User: The target is an acyl carrier protein from Gemmiger. Its largely helical site mixes aromatic rings, charged side chains and loop backbone, so a binder must cover greasy surface without stranding polar groups. How does this nanobody approach that?

Target: MQYNDLLEILAEQFDCEPDDLTEDTDLTEDLGADELDATELAWNVGEGIGREVPQEDMAACRTVGDVWRYICENTWHTAQGSF

Starting nanobody: EVQLVESGGGLVQPGGSLRLSCAASGRTSDVQMYGWFRQAPGKGRELVASIPYENDLTYYPDSVEGRFTISRDNAKRMVYLQMNSLRAEDTAVYYCAALVELAPGTYVIYWGQGTQVTVSS

In silico complex, binder last:
């Protein structure tokens, strides 16, 4: 899963343009994310990286950059077969 | 397939700096991300830095953030790890890694042989 794939997921979910997003974009304050949004995002990220993502992991992410760092770490973990 | 060879490990004093290099060969255009892992005696391998092949949106765990910097040069097929403010707990074998996505959600990791870093007075 590439960074641009994350931006496209977020743009579709929050009805905005990928170009409007930066790694400092706040999911709650800038995009208006709620708990249902965290669940939807967890499902889309999980499909992208090939493992189930708990809703609480996405809910703990504050910014787009936080989601990306989660994706990077968990892509490596998926590849190692350790989870 | 991707082959990786690390170099630049050694003995360094606490607070010192060291730069690791990784030479990549083979089908490097298939690489999704490069990473550096470390393994201390009796512990598992720990990811310490990651950089995508196509951009500079890097990842570091809290234990090394602000001290370690990953970089790469795709034209030279080189990956680097700059380690600053080294501590005794950074002592480990450091491995260069390349992650390739074979299919959606299916990956393989290619590993280098490792290079020893020892931080000691």
């Amino acid at each position: 899963m590439q960074y641009n794939d994350l931006l496209e997921i977020l743009a579709e979910q929050f009805d905005c343009e990928p170009d409007d997003l930066t790694e400092d974009t706040d999911l709650t304050e800038d995009l208006g994310a709620d708990e249902l949004d965290a669940t939807e995002l967890a499902w889309n990220v999980g499909e992208g990286i090939g493992r189930e993502v708990p809703q609480e992991d996405m809910a703990a992410c504050r910014t787009v950059g936080d989601v990306w760092r989660y994706i990077c770490e968990n892509t490596w973990h998926t590849a190692q077969g350790s989870f | 397939e991707v082959q990786l060879v690390e170099s630049g490990g050694g003995l360094v004093q606490p607070g010192g700096s060291l730069r690791l290099s990784c030479a990549a060969s083979g089908r490097t255009s298939d690489v999704q991300m490069y990473g550096w892992f470390r393994q201390a005696p009796g512990k598992g391998r720990e990811l310490v830095a990651s950089i995508p092949y196509e951009n500079d949106l890097t990842y570091y765990p809290d234990s090394v953030e602000g001290r370690f910097t990953i970089s790469r040069d795709n034209a030279k097929r080189m990956v680097y790890l700059q380690m600053n403010s080294l501590r005794a707990e950074d002592t480990a074998v450091y491995y260069c890694a390349a992650l390739v996505e074979l299919a959606p959600g299916t990956y393989v990791i290619y590993w280098g042989q490792g290079t020893q870093v020892t931080v000691s007075s």

Advisor: Nothing here is measured in a lab: structures are predicted, and each effect is judged from the computed interface. Numbering runs sequentially along each chain, without an antibody scheme, and residues are the binder's unless marked as the target's.

M33, F37, L47, S50, A97, L99 and I109 surround target W76. In CDR2, L57 lies against target Y3 and W68, while Y59 covers target R69, C72 and E73, hydrogen bonding to the glutamate. Q32 and Y107 bond to the backbone of target M1 and I49, respectively. Each variant is made from, and compared with, the best design so far, the incumbent.

User: Is binding preserved, improved or reduced following L57H?

Advisor: Improved, in the prediction. Histidine keeps leucine's contacts with target Y3 and W68, including the backbone hydrogen bond to the latter, and adds packing and a hydrogen bond with target E23. A polar ring seems to suit this border between aromatic and acidic surface. This variant becomes the incumbent.

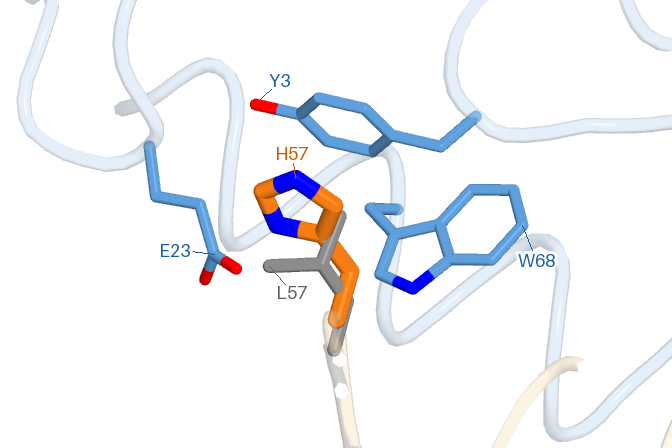
L57H beside target Y3, E23 and W68, with the old side chain gray, the new one orange and target residues blue. Throughout, dashed lines are the polar contacts of just the one model drawn; only those that persist from model to model count as bonds in the text.

User: Can you tell me whether E101D+I109R damages the interface?

Advisor: Yes, binding likely suffers badly. In CDR3, position 101 loses its faint contact with target M1. I109 lies against target W76, A79 and Q80; arginine bonds to the backbone there, but F37 loses target Q80 and S50 stops packing against target W76. The new bonds may not repay the disturbed packing, though neither mutation is isolated.

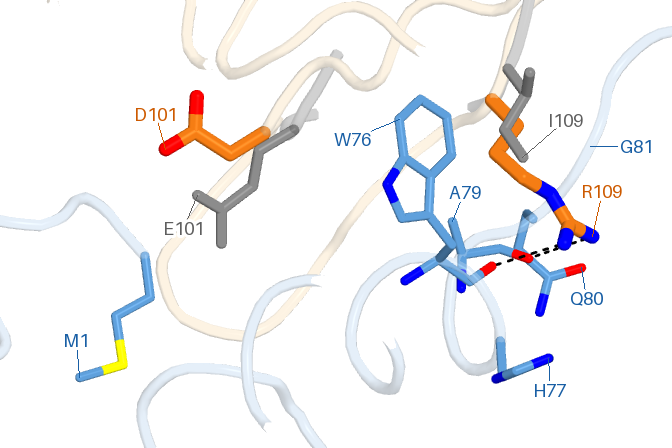
E101D+I109R with target M1, W76, A79 and Q80.

User: Does N55Y+E101L reduce binding?

Advisor: Yes, it sharply reduces predicted binding. Tyrosine at CDR2 position 55 settles against target Y3, which asparagine only grazes, while L101 has no stable partner. L99 loses target A79, and Y107's hydrogen bond moves from target I49 to target M1. Either mutation could be responsible.

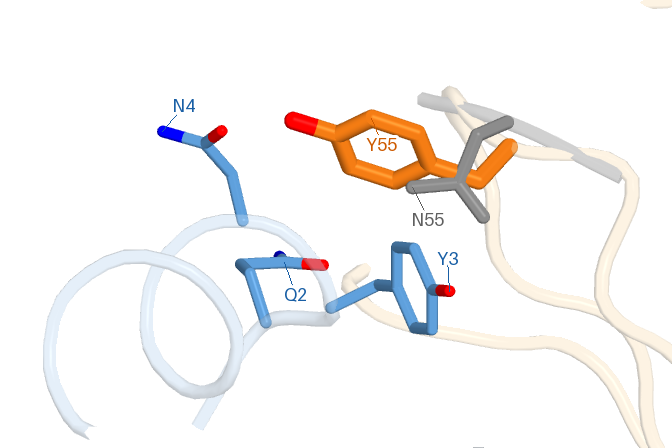
N55Y near target Q2, Y3 and N4.

User: What happens to binding in the Y59Q variant?

Advisor: It likely goes down a long way. Glutamine hydrogen bonds to target R69 but gives up tyrosine's contacts with target C72 and E73, and H57 loses its backbone bond to target W68. The broad ring probably covers this helix in a way a slender amide cannot.

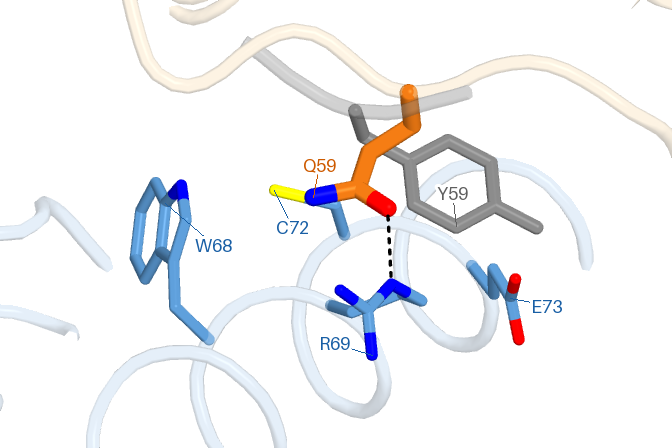
Y59Q with target W68, R69, C72 and E73.

User: How does Y107R+I109R affect recognition of the target?

Advisor: Predicted recognition suffers. In CDR3, R107 keeps tyrosine's bond to target I49, and R109 adds bonds to the backbone of target W76, A79 and G81. However, S50 loses its bond to target W76, and F37 again loses target Q80. Extra hydrogen bonds need not make a better interface.

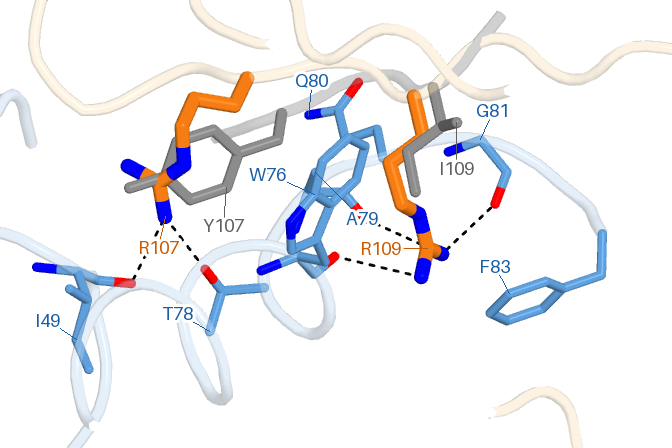
Y107R+I109R with target I49, W76, A79, Q80 and G81.

User: Is binding preserved, improved or reduced following Y107I?

Advisor: Greatly reduced, by prediction. Tyrosine touches target T75, T78 and A79 and bonds to the backbone of target I49. Isoleucine retains only target A79, which L99 now loses. This position seems to need both reach and a hydrogen-bonding group.

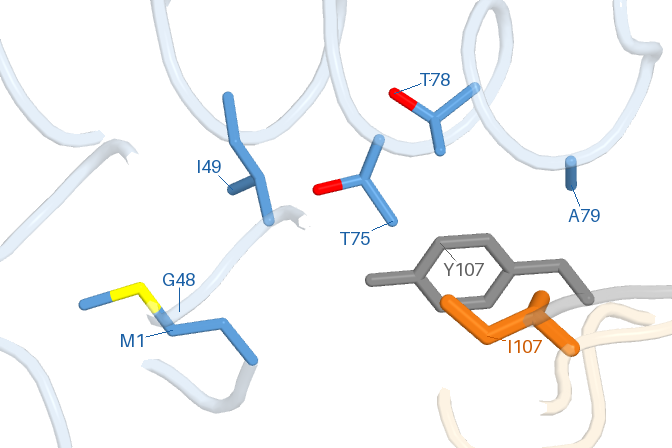
Y107I with target I49, T75, T78 and A79.

User: Would Y34E damage the interface?

Advisor: Yes, binding likely suffers severely. Both side chains at this CDR1 position merely brush target W76, so the contacts do not explain the loss. Tyrosine may support the nanobody's own structure.

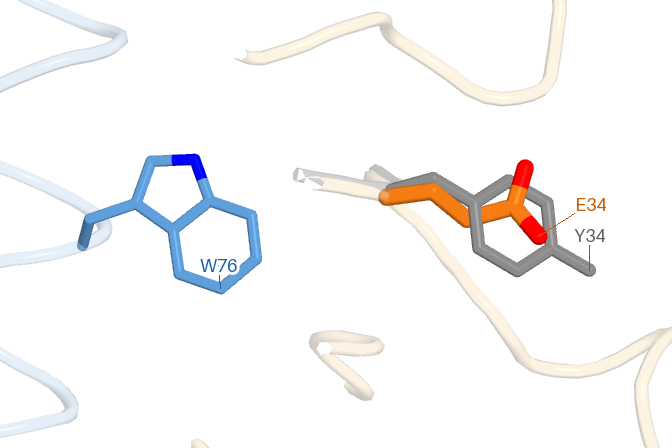
Y34E near target W76.

User: Does H57Y+Y107A reduce binding?

Advisor: Yes, a large reduction is predicted. Y57 keeps histidine's packing partners but lacks its bond to target E23. A107 loses the bond to target I49 and the contacts with target T75 and T78, despite gaining a backbone bond to target Q80. Both mutations remove a polar anchor, so both may contribute.

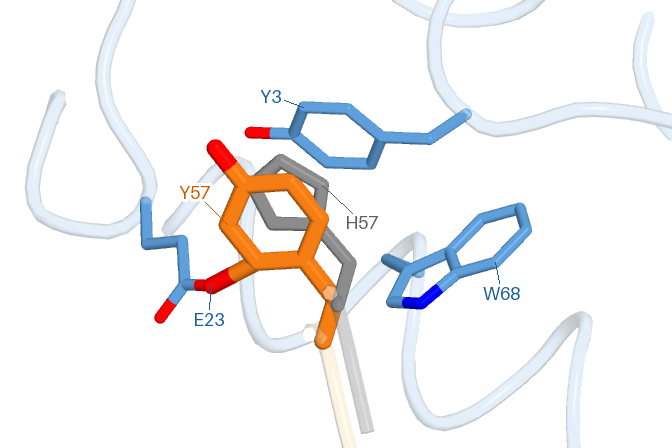
H57Y with target Y3, E23 and W68.

User: What happens to binding with G35W?

Advisor: It likely drops steeply. G35 in CDR1 sits just within reach of target W76, and with tryptophan there the nanobody cannot be placed reliably. So large a ring may crowd the space that the target's tryptophan occupies.

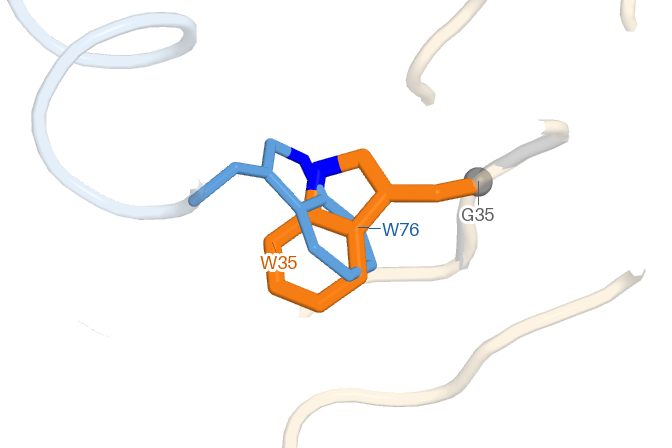
G35W laid onto the incumbent's pose, near target W76.

User: Help me understand the effect of L99Y on recognition.

Advisor: Recognition is expected to suffer. This CDR3 leucine meets target T75, W76 and A79. Tyrosine bonds to the backbone of target T75 but loses target A79, while S50 loses its bond to target W76 and F37 its contact with target Q80. The added bulk plausibly unsettles its neighbours.

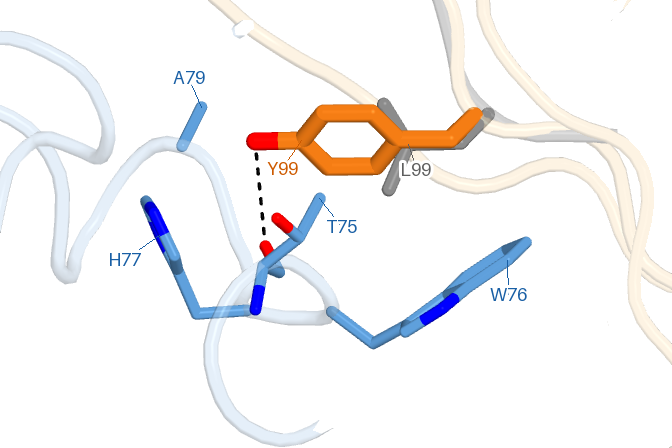
L99Y with target T75, W76 and A79.

User: Is binding preserved, improved or reduced following L99G+Y107R?

Advisor: Heavily reduced, as modelled. No dependable pose emerges, so the new contacts are unknown. Both original side chains rest on target T75 and A79, and glycine may leave a hollow there, but its share cannot be separated from arginine's.

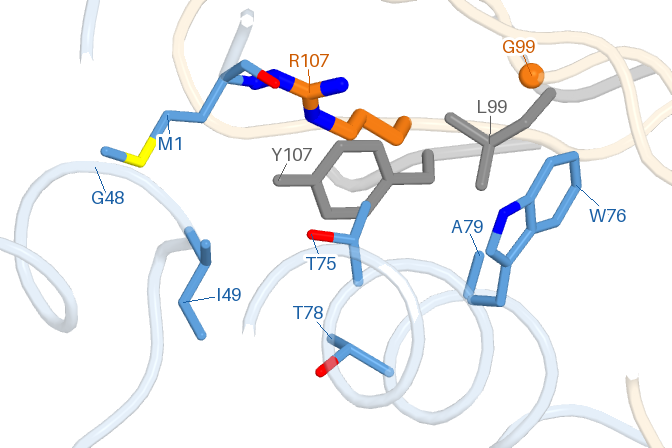
L99G+Y107R with target I49, T75, W76 and A79.

User: Can you tell me whether N55T+Y59F damages the interface?

Advisor: Yes, binding likely suffers. Position 55 still only skims target Y3, and F59 keeps tyrosine's packing partners, so the contacts offer no clear cause. The missing hydroxyl might matter, although its bond to target E73 appears in the starting design and not in this incumbent.

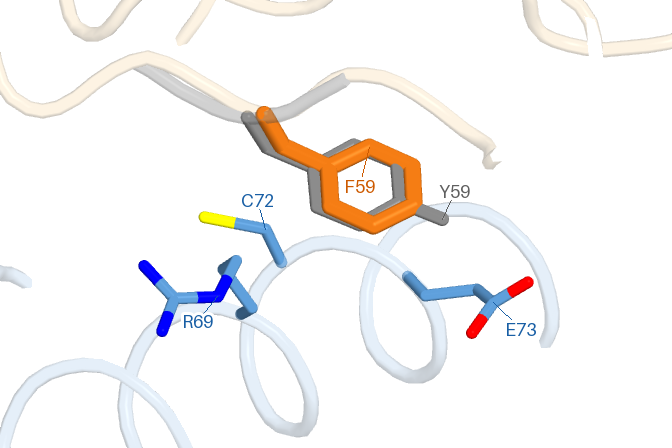
Y59F with target R69, C72 and E73.

User: Does Y59L+E101R reduce binding?

Advisor: Yes, predicted binding falls greatly. Leucine keeps target R69 and E73 but loses target C72. R101 loses glutamate's light touch on target M1, and Y107's bond to target I49 disappears. Losing the ring may hurt, but so may reversing the charge.

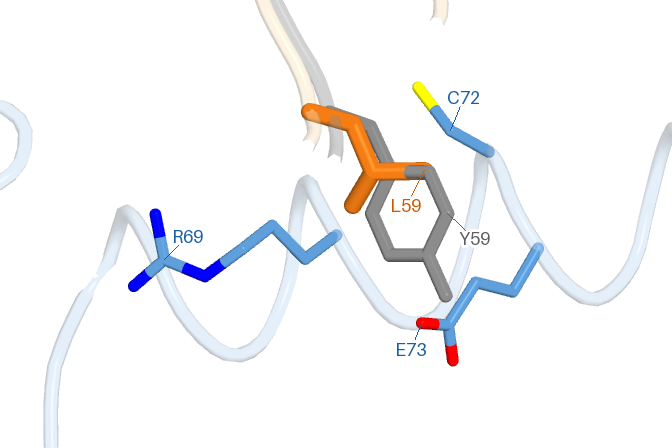
Y59L with target R69, C72 and E73.

User: What happens to binding in the N55D+H57F variant?

Advisor: It likely goes far down. Position 55 stays at the fringe of target Y3. F57 packs where histidine does but loses both the bond to target E23 and the backbone bond to target W68. That suggests a ring alone is insufficient, though the added charge at 55 could also count.

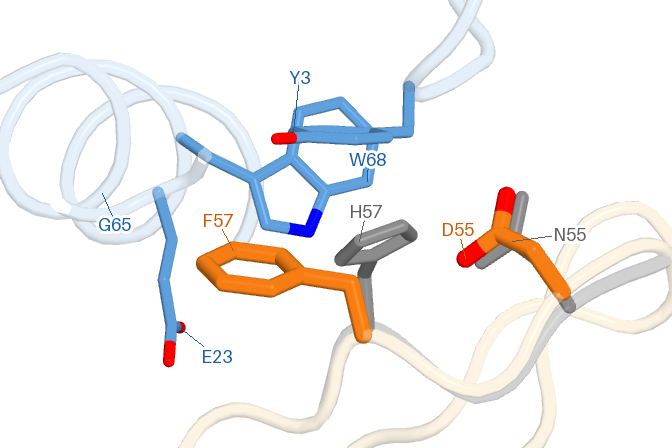
N55D+H57F with target Y3, E23 and W68.

User: What does Q32L+Y59L do to recognition?

Advisor: Recognition suffers in the prediction. In CDR1, L32 trades glutamine's bond to the backbone of target M1 for glancing contacts. L59 this time keeps all of tyrosine's packing partners, including target C72, which may be why the loss is smaller than with Y59L+E101R.

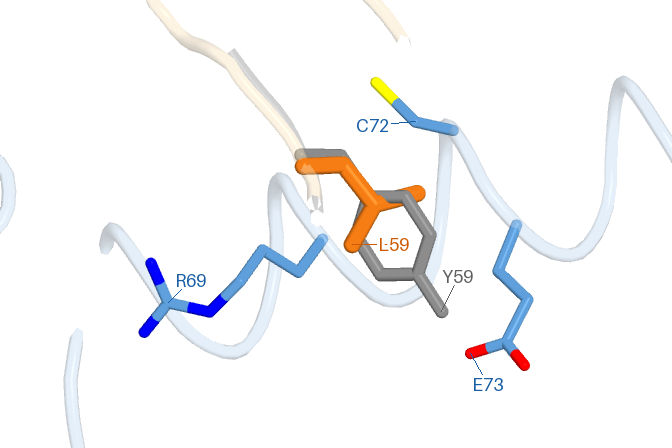
Y59L beside target R69, C72 and E73.

User: Is binding preserved, improved or reduced following G35N+Y107H?

Advisor: Improved, by prediction, and the pose shifts. H107 bonds to the backbone of target M1 in place of target I49, packs against target I49, T75 and A79, and pairs its own backbone with that of target Q80. N35 makes no lasting target contact. M33 moves from target T75 and W76 to target W68 and C72, and the Y60 backbone gains a bond to target R69. Histidine has the direct contacts, but asparagine could drive the shift, so the credit belongs to the pair. Both join L57H in the new incumbent.

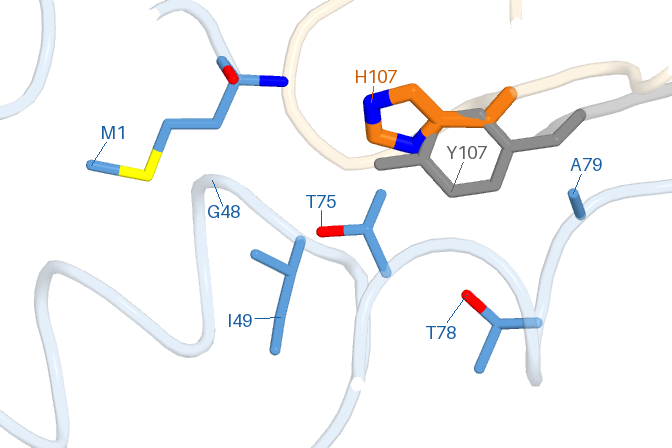
Y107H with target M1, I49, T75 and A79.

User: Would H57F+V108I damage that interface?

Advisor: Yes, binding likely suffers greatly, and no trustworthy pose remains. V108 in CDR3 only brushes target A79 and Q80, whereas H57 makes a bond to target E23 that phenylalanine cannot. That points toward H57F without isolating it.

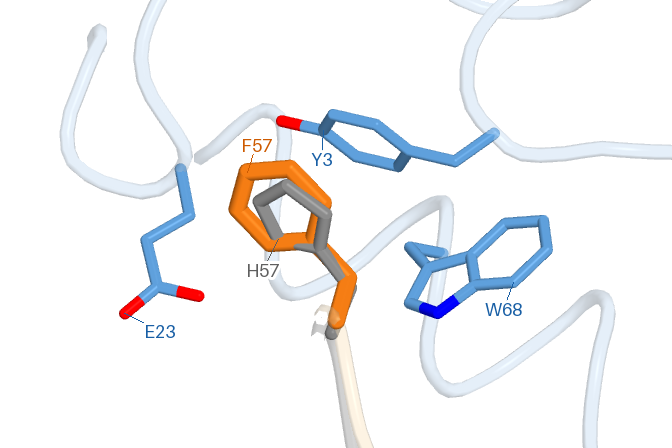
H57F with target Y3, E23 and W68.

User: Does Y59S+L99F reduce binding?

Advisor: Yes, expected binding drops sharply, with no reliable pose to inspect. In the incumbent, Y59 spans target R69, C72 and E73 and bonds to the glutamate, while L99 touches target T75. Serine is probably too small for the first role, and phenylalanine may be too bulky for the second.

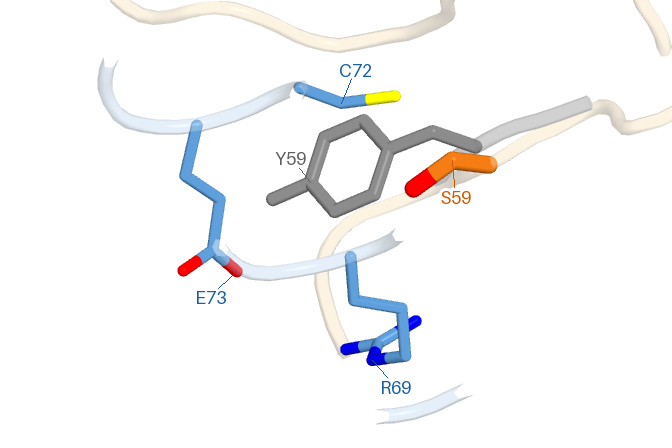
Y59S laid onto the incumbent's pose, with target R69, C72 and E73.

User: What happens to binding with N55Y+E101R?

Advisor: It likely falls a long way, and the complex is too uncertain to read. In the incumbent, N55 grazes target Y3, and E101 bonds to the backbone of target M1 while lying near the like-charged target D5. Arginine might seem a cure for that repulsion, but this pair shows no benefit, and the cause stays unresolved.

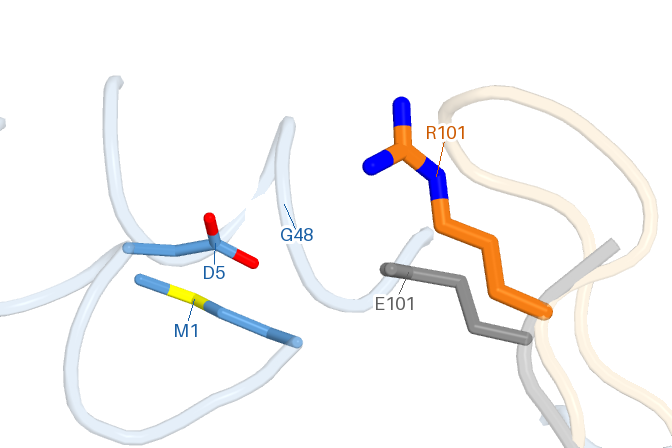
E101R with target M1, D5 and G48.

User: Which design comes out best overall?

Advisor: L57H+G35N+Y107H, which has a confidently modelled interface and is predicted to bind far better than the start.

Final nanobody: EVQLVESGGGLVQPGGSLRLSCAASGRTSDVQMYNWFRQAPGKGRELVASIPYENDHTYYPDSVEGRFTISRDNAKRMVYLQMNSLRAEDTAVYYCAALVELAPGTHVIYWGQGTQVTVSS

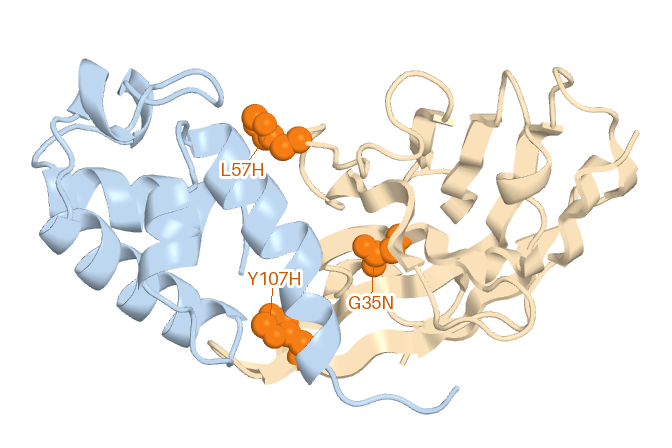
The final complex, with the target pale blue, the binder pale orange and the side chains from G35N, L57H and Y107H as orange spheres.

User: What does this target want from a binder?

Advisor: The predictions favor rings that both pack and hydrogen bond: histidine at 57 for target Y3, E23 and W68; tyrosine at 59 across target R69, C72 and E73; and histidine at 107, together with N35, for target M1, I49, T75 and A79. They also favor keeping hydrophobic M33, F37, L99 and I109 along the stretch from target W68 to A79. Around these, in the final model, Q32 and E101 bond to the backbone of target M1, D62 and E65 form salt bridges with target R69, and R45, Y95 and W111 surround target F83.

Single mutations argue against glutamine at 59, isoleucine at 107, tyrosine at 99, tryptophan at 35 and glutamate at 34. Less directly, pairs argue against arginine at 109, phenylalanine or tyrosine at 57, other replacements of Y59, and changes at 55 or 101. A new hydrogen bond is no guarantee of predicted gain, and a residue with little target contact is not necessarily free to change.